Substitutions in a minibinder against a fumarylacetoacetate hydrolase family protein

The target was a fumarylacetoacetate hydrolase family protein from Pseudomonadota. Its site combined a largely nonpolar stretch of strands, loops rich in prolines and aromatic residues, and several arginines.

Target sequence: MSDPLSQLYDDPPYRLSGVVYGALLNQREALDRLGEAVNQPPYKAPPKGPVLYMKPRNTLARDGQAIALAADVPAMRLGATLGLVLGRTACRVDAAEALDYVAGVVLVADLTVPHDSFYRPSARFVARDRSCFIGPRIVPLAEAGDPDAMVIHVTVDGKPAQAASMGGRVRPAARLLADVTDFMTLSPGDILLLGTCVDQPQVGRGQAFALAAEGMGELHGETQ

Starting binder, 64 residues: GRYRYEAGKYYSMDYFGNRYIVVVVRRHNLDTGIDTIVGIFNYDAEDYEDEITDEWLDRLAEKY

Modelled complex:
Amino acid sequence: MSDPLSQLYDDPPYRLSGVVYGALLNQREALDRLGEAVNQPPYKAPPKGPVLYMKPRNTLARDGQAIALAADVPAMRLGATLGLVLGRTACRVDAAEALDYVAGVVLVADLTVPHDSFYRPSARFVARDRSCFIGPRIVPLAEAGDPDAMVIHVTVDGKPAQAASMGGRVRPAARLLADVTDFMTLSPGDILLLGTCVDQPQVGRGQAFALAAEGMGELHGETQ
Amino acid sequence: GRYRYEAGKYYSMDYFGNRYIVVVVRRHNLDTGIDTIVGIFNYDAEDYEDEITDEWLDRLAEKY
């Protein structure tokens, strides 16, 4: 009757709200690659807070589903990351307590249209239909271990494509959650992504991809 | 098919720390459960967050 994937969206204890937020430039290596550009126009300084974008409900896809690429989008960046699933309403939480608000963690494949600017996240690049694949297992933190130590192994068409480390974050998980909730409230079932990594594989039409991390199972998707 | 239109608000924050409210109007297909974005609007949060209430969002959705 109900399969494991329905538990991510409709069934307790992990009823997802359909709201996902992600953070740009939350990998230190990504900031380092801006180099001197970070101090020049248009940036002029390192970012003072999280650069936040959203993946609305239309973007959500389950394990094994496909994204259809628009005619003008020959490939998308495959952003492997980890999502923090909120279990409690979080508003202005202290970093020392922030992870207590997290019900569990989940593998997420965050597909975006390639673009060069980090100024202001744009829905046309980040909020495409079926561009946010949510893994079939939400794992409690007690079982998953340190989210900031996780490495996600990415394959494309059965071949290794990336080892995406959740380490080296500008804002590690607890800090990211605290900083985001300083200016907005997160609700139960919302997902906050830790952010992706540099050197994301690109996937064109007709490719299969998978993400895996120890203790997290696997997440599969396809492009069309 | 039968459709329901709903408007929701989300936050975004740009590189400089400017907060925006992103209002997304989605069309929900009642037969299939599929959501499609039919409108996206950005507002400076400092100027508009008190104005963009649940009632405001409902009125926006009714225009679709």

All structures and outcomes here were computed, with no affinity measurements behind them. Each candidate was built on the current lead, initially the starting binder, and compared with it. Substitutions were carried forward only where stated.

1. Y11F and Y20A changed two of the binder's strand tyrosines. Tyr11 had touched target Met184 and made a backbone hydrogen bond to target Tyr21, while Tyr20 had rested against target Arg120. Predicted binding was weaker. The binder could not be placed reliably, and the effects of the two substitutions could not be separated.

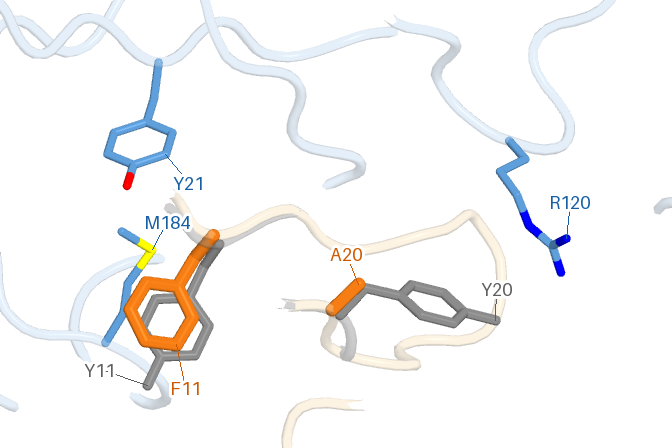
Y11F and Y20A, with old side chains in gray, new ones in orange, and target Tyr21, Arg120 and Met184 in blue. The close-ups each come from a single predicted structure, whose polar contacts are dashed; the discussion ignores those that don't recur across predictions.

2. Y20L alone replaced the second-strand ring that lay against target Arg120. Computed binding went down sharply. No dependable pose emerged to explain why, although the result suggested that the starting binder relied on this tyrosine.

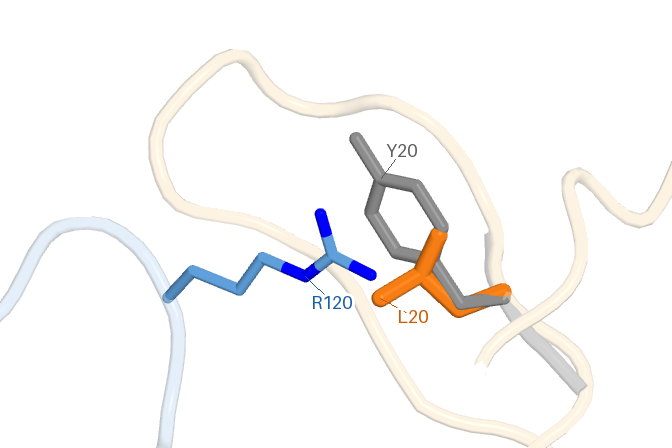
Y20L beside target Arg120, with the variant laid onto the earlier pose.

3. Y15W and V22D came next. Binder Tyr15, in a loop, had nestled among target Leu25, Tyr43, Ala45, Pro46, Pro47, Val51 and Tyr119, and binder Val22 had touched target Met54. This candidate was predicted to bind far more tightly and became the current lead. Trp15 additionally reached target Leu31, Leu34 and Phe118 and gained a backbone hydrogen bond with Lys48, while Asp22 still touched Met54. The larger indole probably filled the nonpolar pocket more fully, though neither substitution was tested alone.

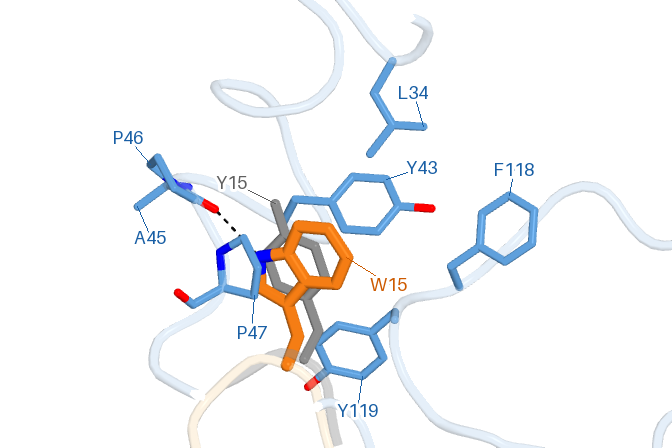
Y15W among target Leu34, Tyr43, Pro46, Pro47, Phe118 and Tyr119.

4. S12T and R26F altered a binder serine that had only grazed target Leu52 and an arginine that had lain against target Arg57 and Asn58. The modelled interaction got stronger, and both were carried forward. Thr12 met target Tyr53 and Met54, Phe26 covered target Pro56, Arg57 and Asn58, and binder Glu6 and Asp35 formed salt bridges with Arg57. Removing repulsion between arginines may have helped, as may threonine's extra methyl group and preference for strands.

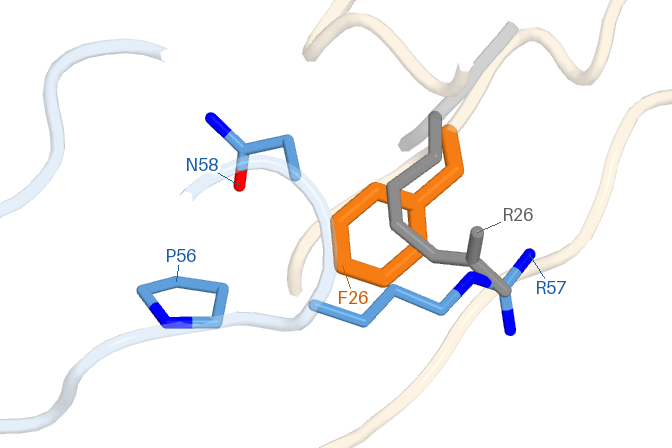
R26F next to target Pro56, Arg57 and Asn58.

5. T12F and D22I made two binder positions more hydrophobic. Both old residues had touched target Met54, and Thr12 had also touched target Tyr53. The candidate underperformed badly in silico. Ile22 kept the Met54 contact, but Phe12 held only Tyr53, and binder Asn42 lost its hydrogen bond to target Arg120. A phenyl ring may have been too bulky there, although losing Asp22 could also have mattered.

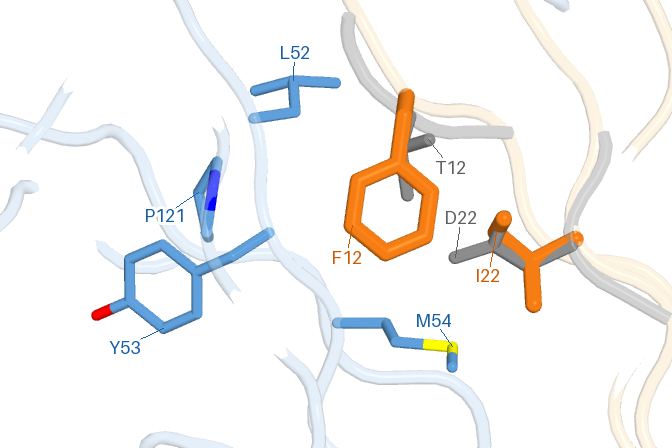
T12F and D22I with target Leu52, Tyr53, Met54 and Pro121.

6. Y20R and D35E replaced the binder tyrosine beside target Arg120 and the aspartate that had touched target Asn58 and paired with Arg57. Predicted binding was essentially unchanged, so the current lead stayed. Arg20 brought a like charge near Arg120, while Glu35 kept the salt bridge but left Asn58. A new hydrogen bond from binder Thr36 to target Asp129 may have helped offset those costs.

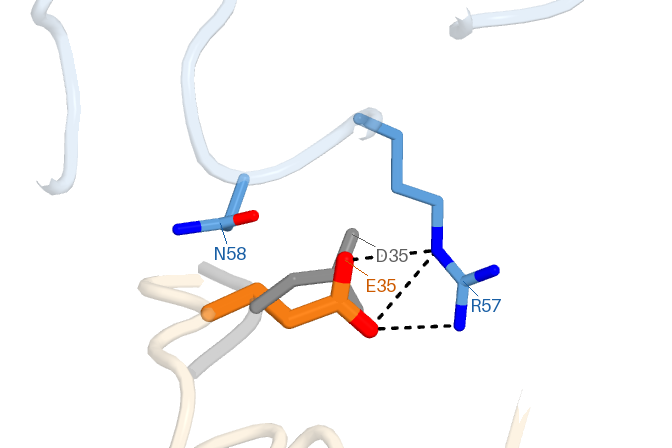
D35E alongside target Arg57 and Asn58.

7. G17N added a side chain where the binder's glycine had only brushed target Lys48. Computed binding stayed about level, and the substitution was not kept. Asn17 hydrogen-bonded to the backbone of target Gly49, but binder Trp15 lost its contact with target Leu31 and its backbone bond with Lys48. The gain and losses plausibly cancelled.

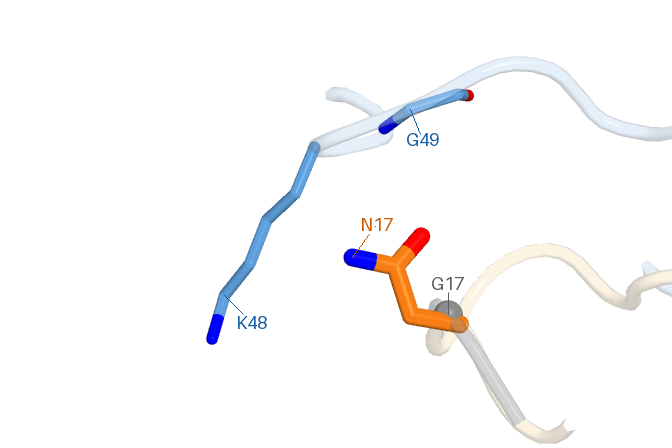
G17N near target Lys48 and Gly49.

8. W15I and D35E changed the binder's pocket-filling tryptophan and the aspartate paired with target Arg57. The candidate was predicted to bind more weakly. Glu35 preserved the salt bridge, but Ile15 no longer reached target Leu25, Leu31, Leu34 or Phe118 and made no hydrogen bond to Ala45. Hydrophobicity alone seemed insufficient, since isoleucine was shorter and had no side-chain donor.

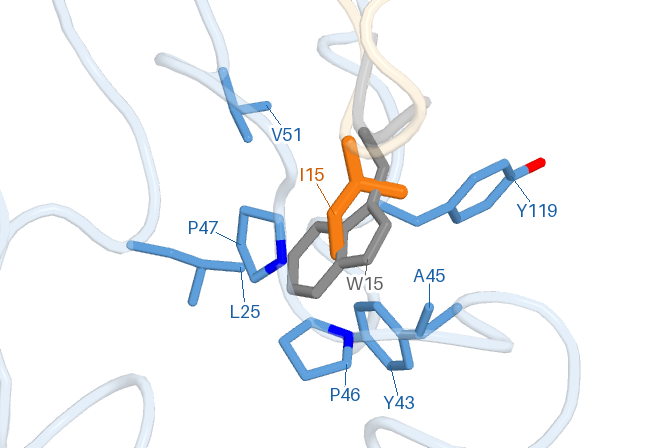
W15I among target Leu25, Tyr43, Ala45, Pro46, Pro47, Val51 and Tyr119.

9. W15Y and D35E combined the same change beside target Arg57 with a return to tyrosine, where Trp15 had extended to target Leu31, Leu34 and Phe118. The modelled interaction got weaker. Tyr15 kept the hydrogen bond to target Ala45 but lost those farther contacts and the backbone bond with Lys48. Reduced pocket filling was the likelier cause, since D35E had already appeared in a neutral candidate.

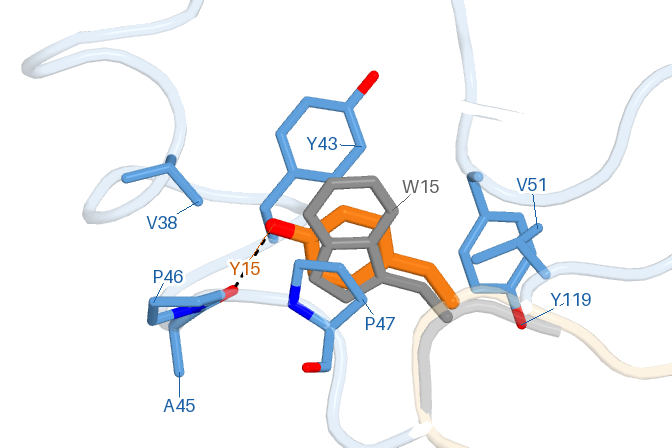
W15Y with target Val38, Tyr43, Ala45, Pro46, Pro47, Val51 and Tyr119.

10. E6W and M13E both lay in the binder's first strand. Glu6 had formed a salt bridge with target Arg57, while Met13 had touched target Phe183 and paired backbone to backbone with Leu52. Computed binding went down steeply. The pose shifted, and neither new residue kept a consistent target contact. A charge beside nonpolar Phe183 may have disrupted the strand pairing, with the lost salt bridge another possible cost.

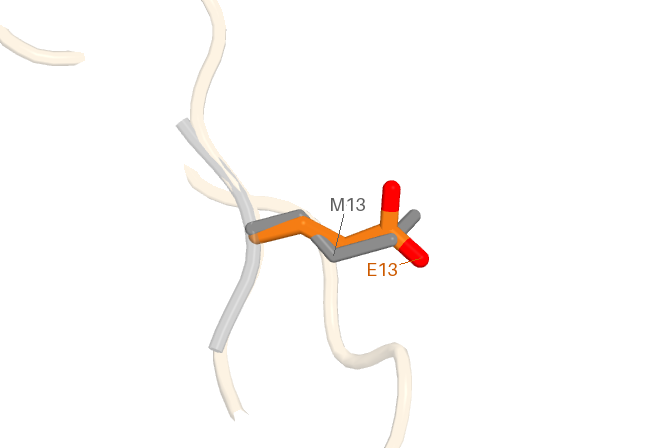
M13E, with the old binder laid onto the new pose and no target residue close enough to draw.

11. D14A trimmed the binder aspartate that had leaned on target Arg120. Predicted binding was weaker. Ala14 still touched Arg120, but neighbouring Trp15 lost target Leu31, Leu34 and Val51. The aspartate probably complemented the arginine's charge and helped position the loop that followed it.

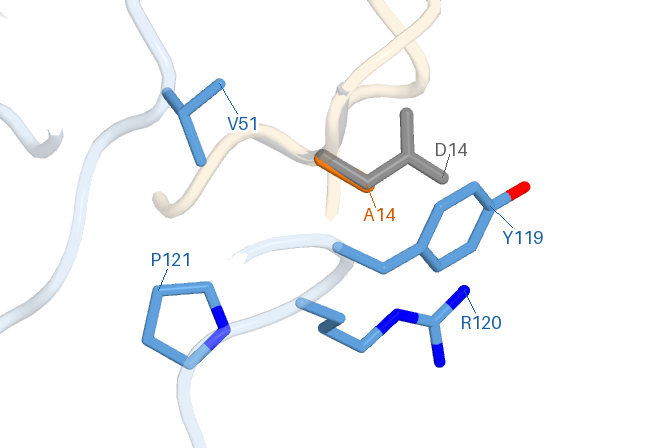
D14A with target Val51, Tyr119, Arg120 and Pro121.

12. M13K and I37E put charges in place of binder Met13, which had contacted target Leu52 and Phe183, and binder Ile37, which had touched target Asn58. The candidate underperformed by a wide margin in silico, and its placement on the target was uncertain. Poor tolerance of either charge at position 13 would fit both this and the glutamate result, but each came with a second substitution.

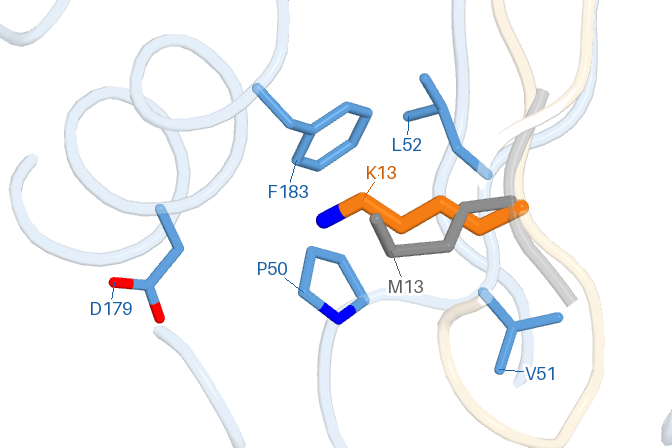
M13K laid onto the earlier pose, near target Pro50, Val51, Leu52, Asp179 and Phe183.

13. Y10E and N42R replaced a binder ring that had spanned target Val19, Tyr21, Met54 and Pro56 and an asparagine hydrogen-bonded to target Arg120. The modelled interaction got much weaker. There was no trustworthy pose to inspect, but either change could have been costly: one offered an acid to a nonpolar patch, the other an arginine to an arginine.

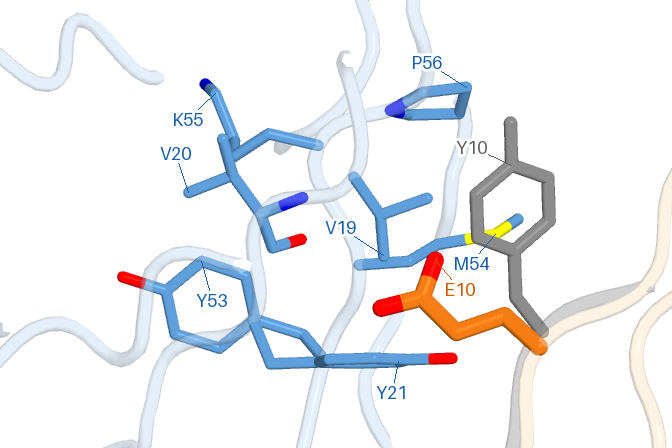
Y10E laid onto the earlier pose, with target residues including Val19, Tyr21, Met54 and Pro56.

14. Y10I and T12M placed aliphatic side chains where binder Tyr10 had covered that same patch and Thr12 had met target Tyr53 and Met54. This candidate was predicted to bind far more weakly. Met12 retained threonine's contacts, whereas Ile10 lost target Val19 and Tyr21, and binder Tyr11 lost its hold on target Tyr21 and Met184. The patch may have needed a broad ring, though extra bulk at position 12 could also have hurt.

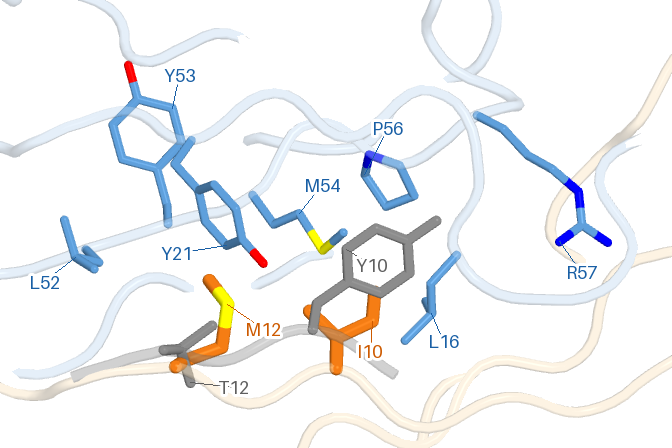
Y10I and T12M with target residues including Tyr21, Leu52, Tyr53, Met54 and Pro56.

15. W15F changed only the binder tryptophan, which had filled the pocket and hydrogen-bonded to the backbone of target Ala45. Computed binding went down. Phe15 touched target Val38 but lost Leu31, Leu34, Val51 and Phe118, along with the hydrogen bonds to Ala45 and Lys48. This isolated tryptophan's advantage over phenylalanine, which probably came from its larger surface and its NH donor.

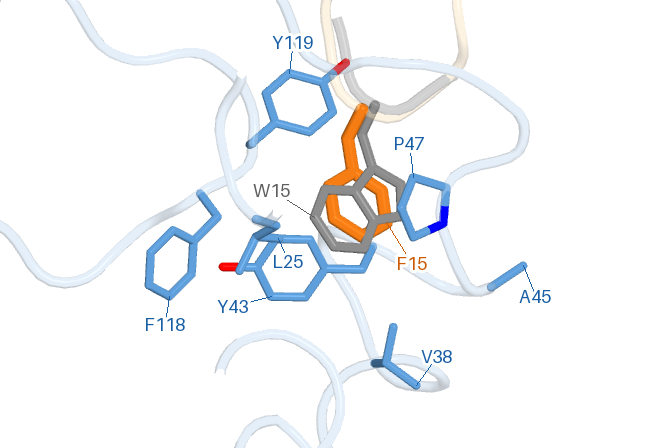
W15F among target Leu25, Val38, Tyr43, Ala45, Pro47, Phe118 and Tyr119.

16. Y20L again replaced the binder tyrosine lying against target Arg120, now in the current lead. The candidate outperformed that lead in silico and replaced it. Leu20 still touched Arg120. Binder Thr12 gained target Leu52, binder Val24 traded target Met54 for Pro56, and binder Asp35 made a backbone hydrogen bond to target Arg130, while contacts with target Tyr21 were lost. Since Y20L had greatly weakened predicted binding in the starting binder, the intervening substitutions perhaps allowed a seating that suited the smaller side chain.

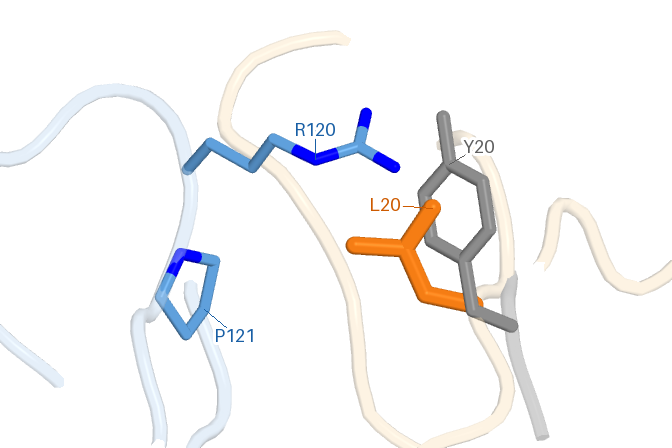
Y20L beside target Arg120 and Pro121.

17. W15Y and I34E changed binder Trp15, whose pocket contacts now included target Val38, and binder Ile34, which had only skimmed target Arg130. Predicted binding was weaker. Glu34 formed a salt bridge with Arg130, but Tyr15 lost target Leu31, Leu34 and Val38 and the backbone bonds with Lys48 and Tyr119. Binder Tyr10 also left target Met54 and Pro56. The added charge pairing apparently could not repay the lost packing.

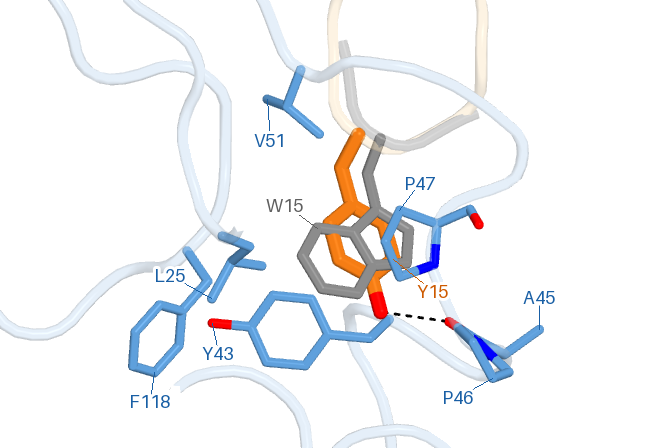
W15Y with target Leu25, Tyr43, Ala45, Pro46, Pro47, Val51 and Phe118.

18. D14E and N42Y altered two binder partners of target Arg120: Asp14 had rested against it, and Asn42 had hydrogen-bonded to it. The modelled interaction got far weaker. Both new residues left Arg120, with Glu14 just grazing target Val51 and Tyr42 just grazing target Ala123, and binder Trp15 lost target Val38 and Val51. Short polar side chains seemed to fit here, and conserving the charge was not enough in this pair.

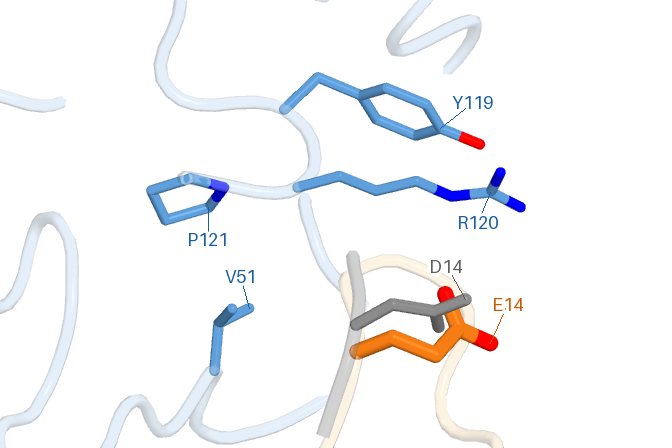
D14E near target Val51, Tyr119, Arg120 and Pro121.

The best design overall was candidate 16, which carried S12T, Y15W, Y20L, V22D and R26F. It had a confidently modelled interface and was predicted to bind far more tightly than the starting binder.

Final sequence: GRYRYEAGKYYTMDWFGNRLIDVVVFRHNLDTGIDTIVGIFNYDAEDYEDEITDEWLDRLAEKY

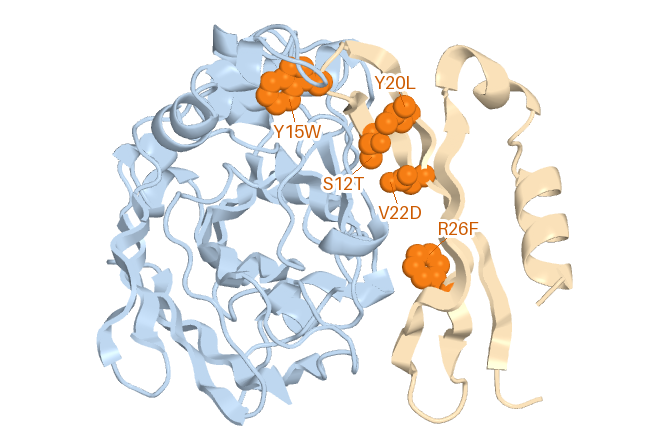
The final complex, with the target in pale blue, the binder in pale orange, and side chains that differ from the start as orange spheres.

The predictions favored tryptophan at binder position 15, large enough to reach target Leu31 and Leu34 and able to hydrogen-bond to the Ala45 backbone. Along the binder's first strand, they favored an aromatic residue at 10 over target Val19, Met54 and Pro56, a compact threonine at 12, and a nonpolar methionine at 13 against target Phe183, with its backbone paired to Leu52. Those strand preferences all rested on paired substitutions.

Around the target's arginines, the favored binder offered short polar Asp14 and Asn42 to Arg120, and uncharged Phe26 with acidic Glu6 and Asp35 to Arg57. Leucine at binder position 20 was favored only once the other retained substitutions were present. The predictions argued against smaller residues at 15, charges at 10 or 13, bulk at 12, trimming or lengthening Asp14, and trading pocket contacts for an extra salt bridge.